Student: The target is a bacterial type II toxin-antitoxin system RelE/ParE family toxin: MSYEAYLTETFQKSIKILKKKFRRVKDDLFSIIQVLEEDPTIGDPIPGWNKEIWKVRASSSDVKKGKRGGFRLIYFWKSEEFRVYLLAAYFKGDKTDITKRDIEKLLKKLNQELE

The starting binder is a nanobody, numbered sequentially along its chain: EVQLVESGGGLVQPGGSLRLSCAASGRTSSTNSMAWYRQAPGKGRELVAGIVAGLFTNYADSVKGRFTISRDNAKNTLYLQMNSLRPEDTAVYYCAAGRGNSFAYLTGNIASIDYWGQGTLVTVSS

Here is the predicted structure of the unmutated complex.
């Protein structure tokens, strides 16, 4: 059974920002999105969201092997649904983790987009 | 209601070029994602190239480096520039469109396609 990834507006904005520094970001994320369409459970649920908010790692081809960092892709997916909503992508090269408040903003924007 | 009209098909020799167009009319807000598919005689429809949200594009392996998908948002027209054509590119080429920002337009999930054009025949033969 295939799943269907949906590129939300907040995800699209994330890509436009990342392109400024990571020229191959679209290629790098394309691969992991294809894998999510086969199996959304390859990511990890973010605690506190009833296993509906997930994150998955993707390597950046613009970063040398063995160097710290890579992309994180945040997505919303319920286990019985076929659609995977891609919410955001960011580079975790240092200390920044996605916060509960960040996720709340992403979900608010998603709800507005789907209205 | 969306209508998609393809044009630009024809007969061309191996190594030649063609440019296909797909004019979208009606509720063009329902054409946020678009793709080209093709169907050779006796075969199913297959993805040739797709574009989603003006950000992601993908091509079938068999056409990479030879075909280029593009879109003119002002004219609501999708293009496929086909270079270095081969006999195996012979097919009816279909424009596909939908309102969603679905990755399916890049991966060939035909069930997610909302609208189809009537097709334009491309024949590559000496």
């Amino acid at each position: 059974m295939s799943y269907e990834a949906y590129l939300t507006e907040t995800f699209q904005k994330s890509i436009k920002i990342l392109k400024k520094k990571f020229r191959r970001v679209k290629d790098d994320l394309f691969s992991i999105i294809q894998v999510l369409e086969e199996d959304p459970t390859i990511g990890d649920p973010i605690p506190g969201w009833n296993k509906e908010i997930w994150k998955v790692r993707a390597s950046s081809s613009d970063v040398k092997k063995g160097k710290r960092g890579g992309f994180r892709l945040i997505y919303f997916w319920k286990s019985e649904e076929f659609r995977v909503y891609l919410l955001a992508a960011y580079f975790k090269g240092d200390k920044t983790d996605i916060t509960k408040r960040d996720i709340e903003k992403l979900l608010k924007k998603l709800n507005q987009e789907l209205e | 209601e969306v209508q998609l009209v393809e044009s630009g098909g024809g007969l061309v020799q191996p190594g030649g070029s063609l440019r296909l167009s797909c004019a979208a009319s009606g509720r063009t807000s329902s054409t946020n994602s678009m793709a080209w598919y093709r169907q050779a005689p006796g075969k199913g429809r297959e993805l040739v190239a797709g574009i989603v949200a003006g950000l992601f594009t993908n091509y079938a392996d068999s056409v990479k480096g030879r075909f280029t998908i593009s879109r003119d948002n002002a004219k609501n027209t999708l293009y496929l520039q086909m270079n270095s054509l081969r006999p195996e590119d012979t097919a009816v080429y279909y424009c596909a469109a939908g309102r969603g920002n679905s990755f399916a337009y890049l991966t060939g999930n035909i069930a997610s396609i909302d609208y189809w054009g009537q097709g334009t025949l491309v024949t590559v033969s000496s």

How does it sit?

Tutor: Every structure and binding effect here comes from computation, with nothing measured. In CDR3, Asn101 and Phe103 form backbone hydrogen bonds with the target strand at Leu7 and Ala5. The Phe103 ring lies between that strand and the target's helical Phe30, Ile33, Gln34 and Glu37. From CDR2, Leu55 rests against target Gln12 and Lys16, and Phe56 against target Leu7, Phe11, Lys26 and Ile33.

Student: What is the binding consequence of Thr107→Arg in CDR3?

Tutor: None, as predicted. Threonine only grazes target Gln34 and Glu37, while arginine makes a salt bridge with Glu37. The cost of taking both charges out of water may offset their attraction. The starting design remains the parent, the one we build on.

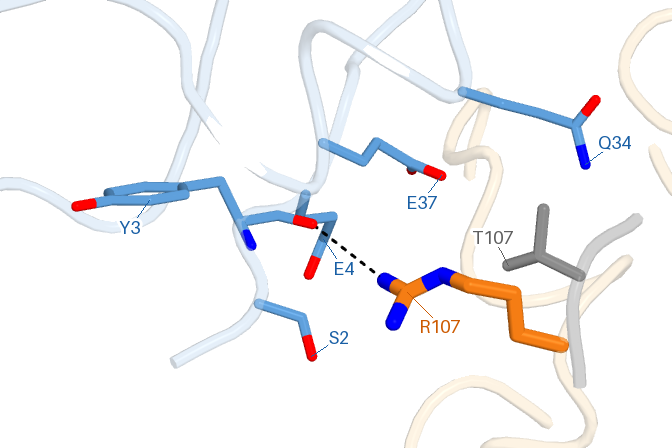
Thr107→Arg, with the old side chain gray, the new one orange and target residues, including Gln34 and Glu37, blue. In every panel, a dashed line is a polar contact in that particular model; the discussion ignores those that don't recur across predictions.

Student: Does Ser102→Asn in CDR3 push affinity up or down?

Tutor: Down, in the prediction. Both side chains touch target Glu4 and hydrogen-bond to it, and binder Phe56 even adds a contact with target Ile15. The contacts don't explain the decline.

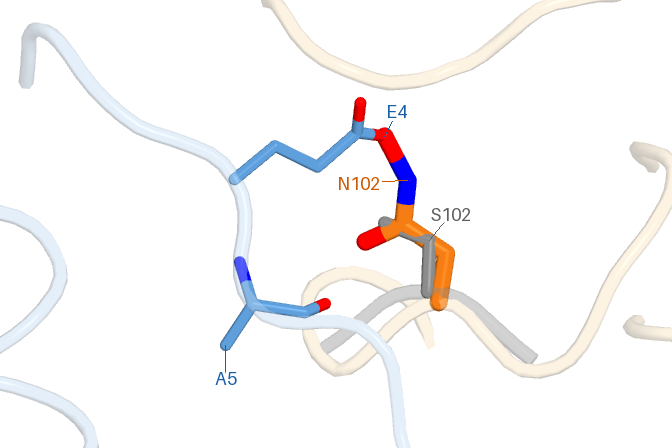
Ser102→Asn beside target Glu4 and Ala5.

Student: Is Gly100→Arg in CDR3 an improvement?

Tutor: Yes, a large predicted improvement, and this mutant becomes the parent. Glycine hardly reaches target Tyr6, whereas arginine hydrogen-bonds to it. Its loop neighbours engage too: Arg99 gains a salt bridge with target Glu4, Asn101 a hydrogen bond to target Gln12, and the Ala104 backbone one to target Glu37. The benefit may come from the whole loop settling better.

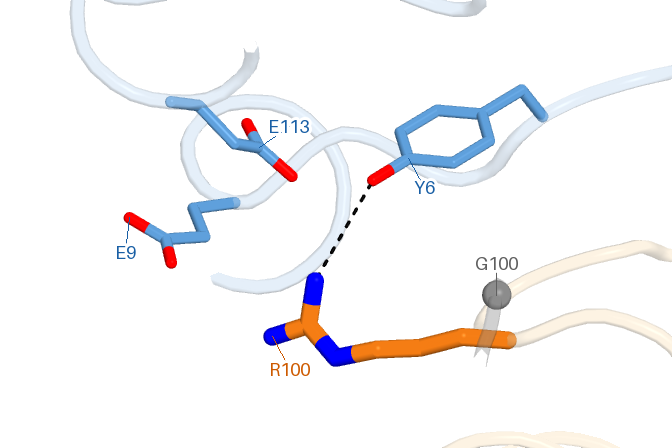
Gly100→Arg with target Tyr6, Glu9 and Glu113.

Student: Explain what Arg99→Glu, next door, does to binding.

Tutor: It leaves modelled binding about unchanged. Arginine pairs with target Glu4 but also sits near the positive target Arg83; glutamate makes no lasting contact, giving up attraction and repulsion together. The hydrogen bonds just gained by binder Asn101 and Ala104 disappear, while binder Ser112 finds one to Glu4. Gains and losses seem to cancel.

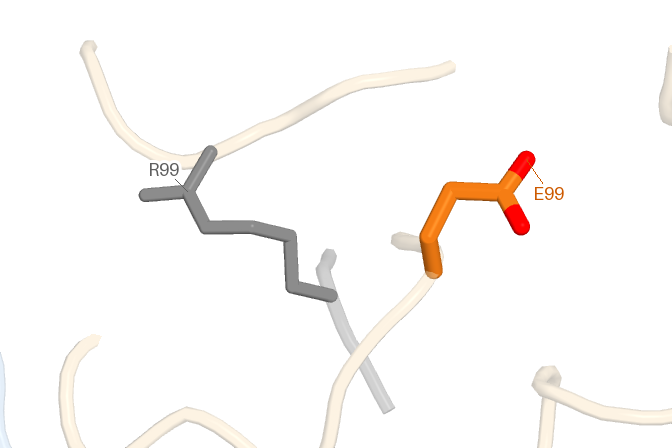
Arg99→Glu, with the old binder laid onto the new pose and no target residue near enough to draw.

Student: Is binding impaired by Thr107→Leu?

Tutor: Yes, it is predicted to be severely impaired. In this parent, threonine rests against target Gln34; leucine only brushes Gln34 and Glu37. The loop's contacts also shift, with binder Arg100 taking over the salt bridge to target Glu4 from Arg99. Since arginine is tolerated at 107 in the starting design, this polar patch may disfavor a purely hydrophobic side chain.

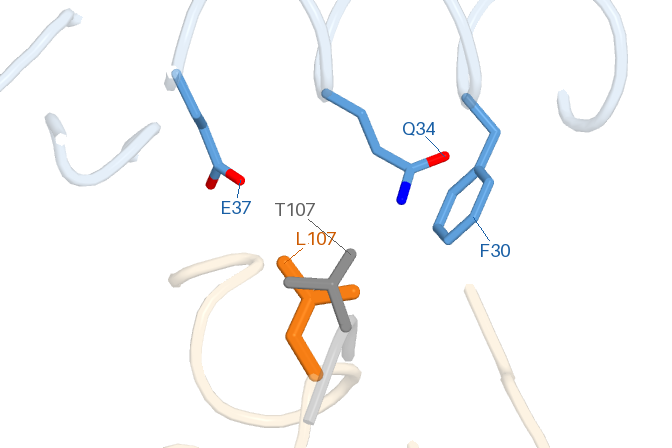
Thr107→Leu near target Phe30, Gln34 and Glu37.

Student: Is the CDR3 mutant Tyr105→Ile stronger or weaker than the parent?

Tutor: Stronger, by computation, so it becomes the parent, carrying both Arg100 and Ile105. Neither tyrosine nor isoleucine keeps a steady hold on the target, so contacts offer no explanation. An effect on loop shape is possible, but that is conjecture.

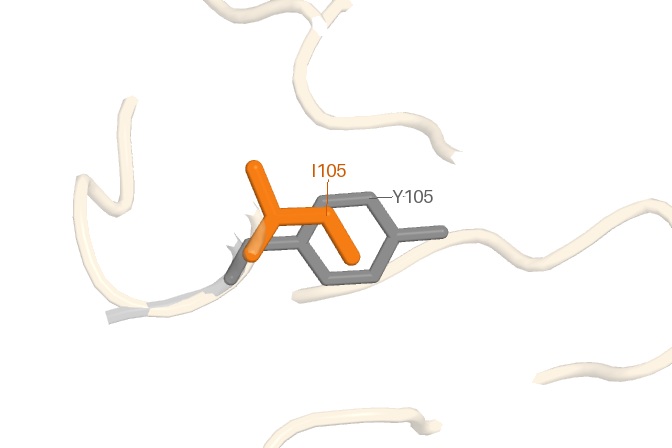
Tyr105→Ile, with no target residue close enough to show.

Student: Give me a verdict on the reversal, Arg100→Gly.

Tutor: Decline, in predicted binding. Arginine only skims target Tyr6 in this parent, yet with glycine more than that touch is lost: binder Val52 leaves target Leu7, and binder Asn101 loses a hydrogen bond to Tyr6. Glycine's flexibility may loosen its surroundings. Arg100 stays.

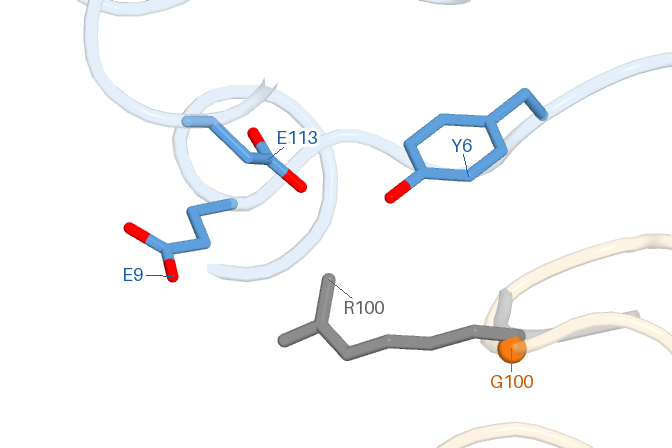
Arg100→Gly alongside target Tyr6, Glu9 and Glu113.

Student: Which way does Leu106→Gly in CDR3 move affinity?

Tutor: Far down, as modelled. Leucine lies against the ring of target Phe30, which glycine can scarcely reach. Binder Phe56 picks up Phe30 but loses target Phe11, and binder Ala53 leaves target Gln12. Hydrophobic cover from position 106 appears to matter, and a reshuffle elsewhere doesn't replace it.

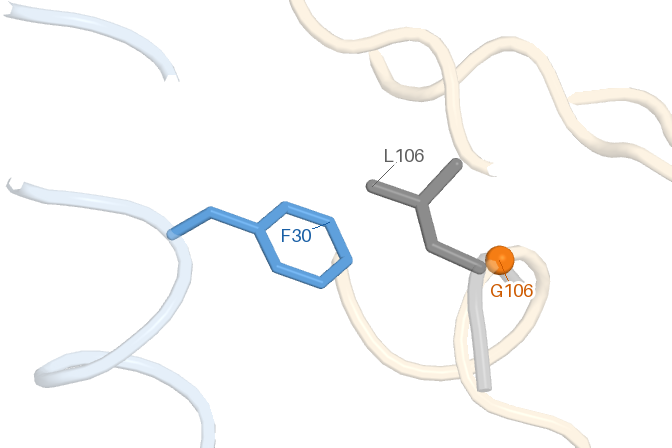
Leu106→Gly next to target Phe30.

Student: Does Thr107→Arg improve binding when made in the current parent?

Tutor: No; predicted binding is neither better nor worse. Threonine's contact with target Gln34 gives way to a salt bridge with target Glu37, and binder Phe103 also loses Gln34. In both backgrounds, the added charge pair brings no net benefit, so Thr107 stays.

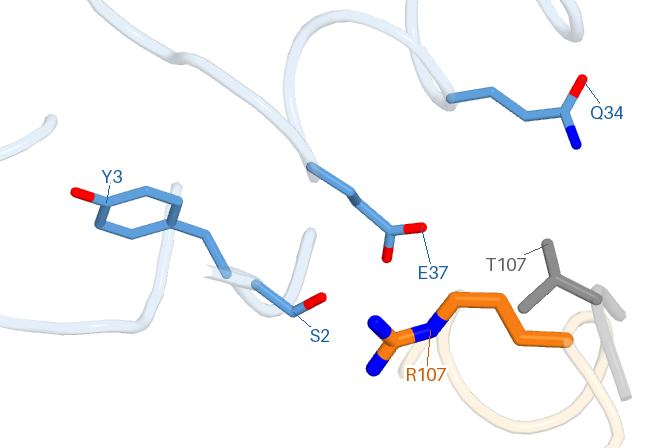
Thr107→Arg with target Ser2, Tyr3, Gln34 and Glu37.

Student: What does Leu55→Tyr in CDR2 do?

Tutor: It impairs computed binding. The backbone hydrogen bond to target Lys26 survives, but the side chain trades target Gln12 and Lys16 for Ile15, Lys19 and Lys26. Meanwhile binder Ala53 loses target Gln12, and binder Phe56 loses target Ile33. The larger ring seems to find room at its neighbours' expense.

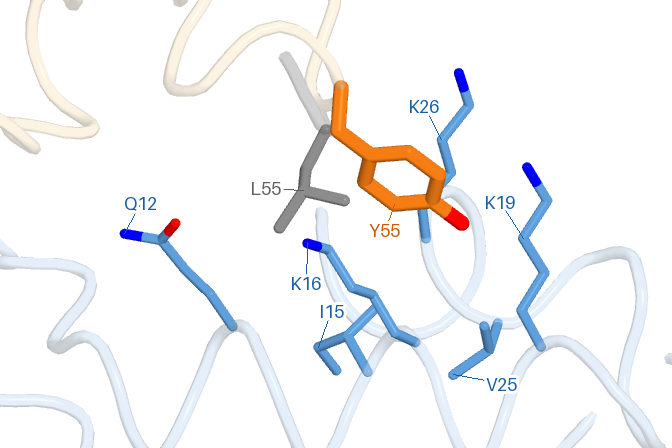
Leu55→Tyr among target Gln12, Ile15, Lys16, Lys19 and Lys26.

Student: Does Ser102→Tyr impair binding?

Tutor: No, it is expected to be preserved, and the parent stands. Serine's hydrogen bond to target Glu4 goes, but the ring spreads over target Glu4, Tyr6 and Arg83. That broader contact may balance both the missing bond and the packing lost by binder Asn101 and Thr107. Asparagine keeps the bond and fares worse, so that bond alone doesn't decide the outcome.

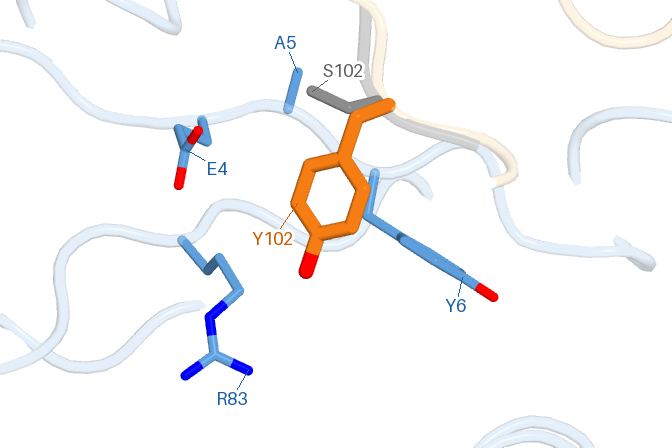
Ser102→Tyr beside target Glu4, Ala5, Tyr6 and Arg83.

Student: Is the CDR3 mutant Phe103→Glu a stronger or weaker binder than the parent?

Tutor: Much weaker, according to the prediction. Glutamate keeps the backbone hydrogen bond with target Ala5 and still touches target Phe30 and Ile33, but loses the ring's packing against Ala5, Leu7, Gln34 and Glu37. It also brings a negative charge close to Glu37. Lost packing, a charge in greasy surroundings and repulsion probably all contribute.

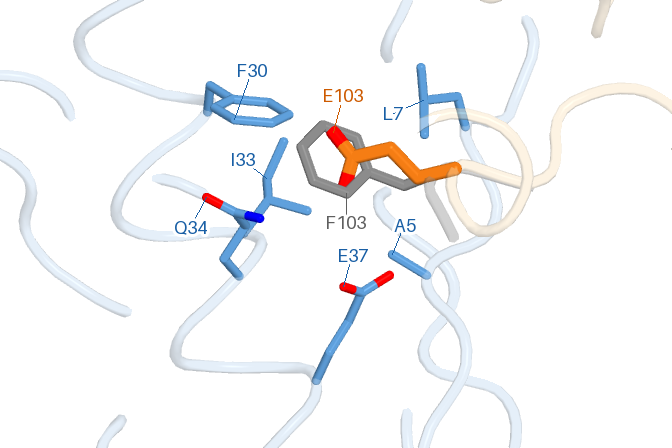
Phe103→Glu amid target Ala5, Leu7, Phe30, Ile33, Gln34 and Glu37.

Student: What effect does Thr57→Trp in CDR2 have on binding?

Tutor: None, as computed. Threonine grazes target Phe30, while tryptophan leans on target Lys26. Binder Thr107 gains a hydrogen bond to target Glu37, and binder Ala53 loses target Gln12. There seems to be room for bulk here but no reward, and the replacement is not kept.

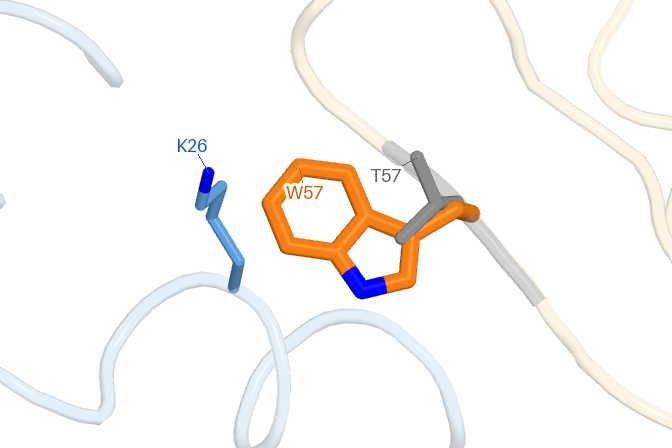
Thr57→Trp next to target Lys26.

Student: Would you say Ala53→Thr in CDR2 sends affinity up or down?

Tutor: Neither direction, the prediction suggests. Both residues sit against target Gln12, and threonine's hydroxyl finds no new hydrogen bond with the target. Alanine stays.

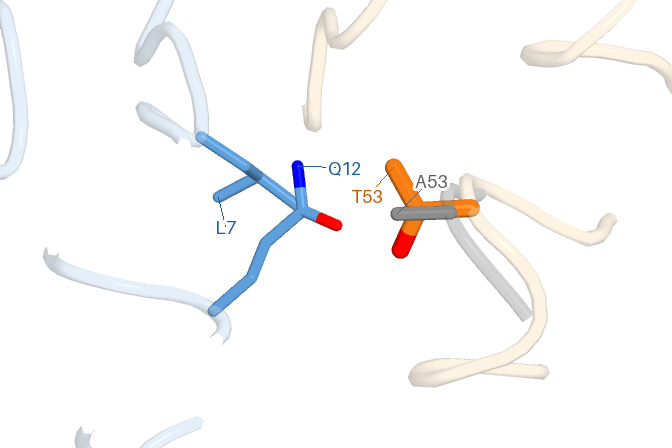
Ala53→Thr with target Leu7 and Gln12.

Student: Does Arg100→Pro represent an improvement?

Tutor: No; modelled binding is about level, so the parent keeps arginine. Both residues just brush target Tyr6, though binder Thr107 loses target Gln34 in the mutant. Proline has neither a charge nor a hydrogen-bond donor, which suggests that arginine's advantage over glycine has more to do with loop conformation.

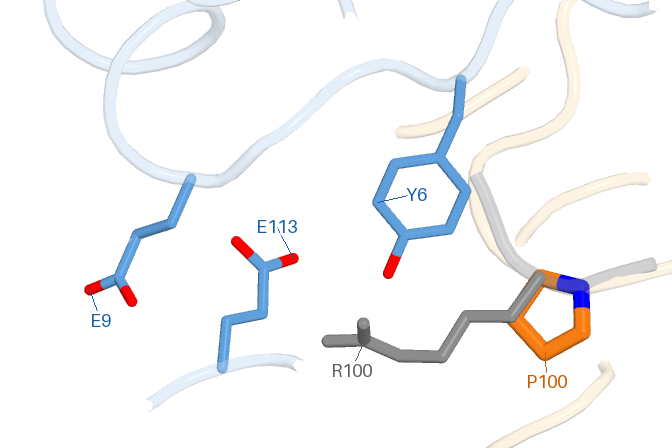
Arg100→Pro near target Tyr6, Glu9 and Glu113.

Student: Tell me what Asn109→Tyr in CDR3 does to binding.

Tutor: It leaves predicted binding essentially unchanged and is not carried forward. Asparagine has no stable partner on the target, while tyrosine reaches target Met1. Chain ends are often mobile, so touching one may be worth little.

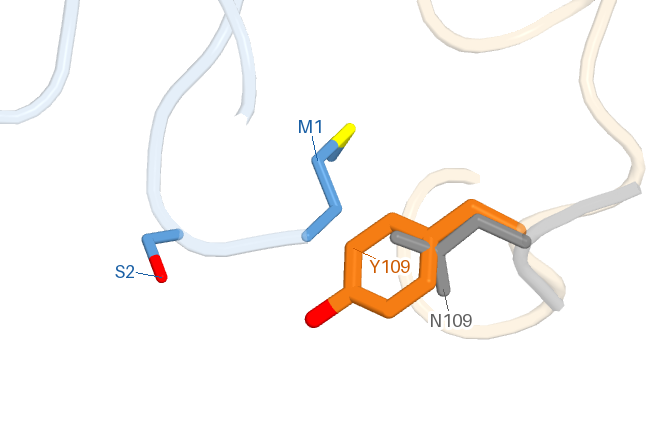
Asn109→Tyr beside target Met1 and Ser2.

Student: Is binding impaired by Phe56→Gln in CDR2?

Tutor: Yes, heavily, in the prediction. Phenylalanine nestles against target Leu7, Phe11, Lys26 and Ile33; glutamine lies against Gln12 and Ile15 instead. Binder Ala53 loses target Gln12, and binder Leu55 loses both target Lys16 and its backbone hydrogen bond to Lys26, which binder Thr57 takes up. A polar amide apparently cannot fill this hydrophobic site, and CDR2 sits differently without the ring.

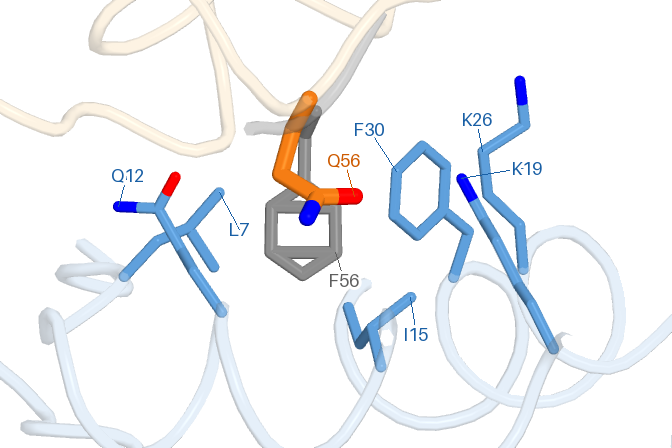
Phe56→Gln, with the old binder laid onto the new pose, among target residues including Leu7, Gln12, Ile15 and Lys26.

Student: Is the Arg100→Ile mutant stronger or weaker than the parent?

Tutor: Weaker, as modelled. Where arginine only skims target Tyr6, isoleucine presses against both Tyr6 and target Arg83. However, binder Arg99 loses its salt bridge with target Glu4, and binder Asn101 its hydrogen bond to Tyr6. That hydrogen bond also goes with glycine but survives with proline, so position 100 may matter mostly for how it places its neighbours.

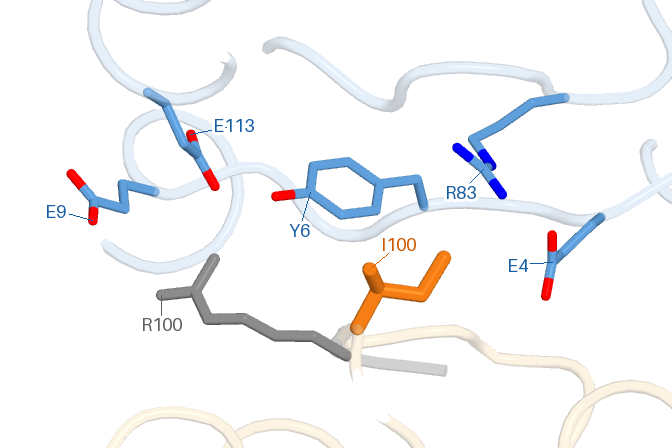
Arg100→Ile with target Glu4, Tyr6, Glu9, Arg83 and Glu113.

Student: Which design comes out best overall?

Tutor: The one carrying Gly100→Arg and Tyr105→Ile. It is predicted to bind far better than the start, with a confidently modelled interface. Its sequence is: EVQLVESGGGLVQPGGSLRLSCAASGRTSSTNSMAWYRQAPGKGRELVAGIVAGLFTNYADSVKGRFTISRDNAKNTLYLQMNSLRPEDTAVYYCAAGRRNSFAILTGNIASIDYWGQGTLVTVSS

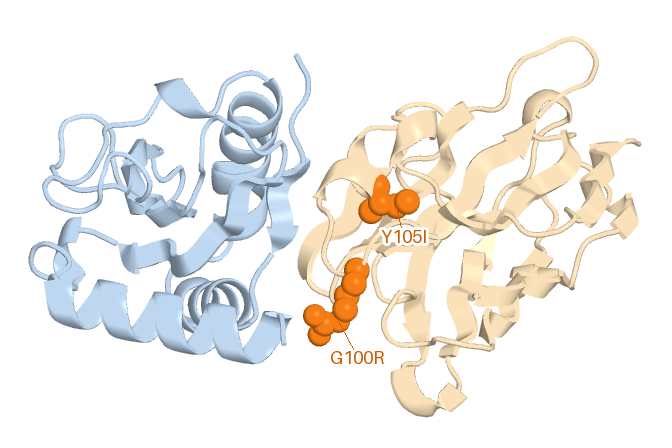
The whole final complex, with the target pale blue, the binder pale orange and the side chains from Gly100→Arg and Tyr105→Ile as orange spheres.

Student: So what does this target want from a binder?

Tutor: The predictions favor a hydrophobic centre: aromatic Phe56 and Phe103, with aliphatic Leu106, covering target Leu7, Phe11, Phe30 and Ile33. Beside it, binder Asn101 and Phe103 pair with the target strand through their backbones. In that loop, they favor arginine or proline at 100 over glycine or isoleucine, and isoleucine over tyrosine at 105, although the favored residues make little or no direct contact. Around the edge, they favor leucine over tyrosine at 55, serine or tyrosine over asparagine at 102, and polar threonine or arginine at 107.

They argue most strongly against glutamine at 56, glutamate at 103, glycine at 106 and leucine at 107. Extra peripheral contacts, whether a salt bridge from 107 or a ring at 57 or 109, bring no predicted gain, so the priority is to keep the hydrophobic centre filled and CDR3 seated along the strand.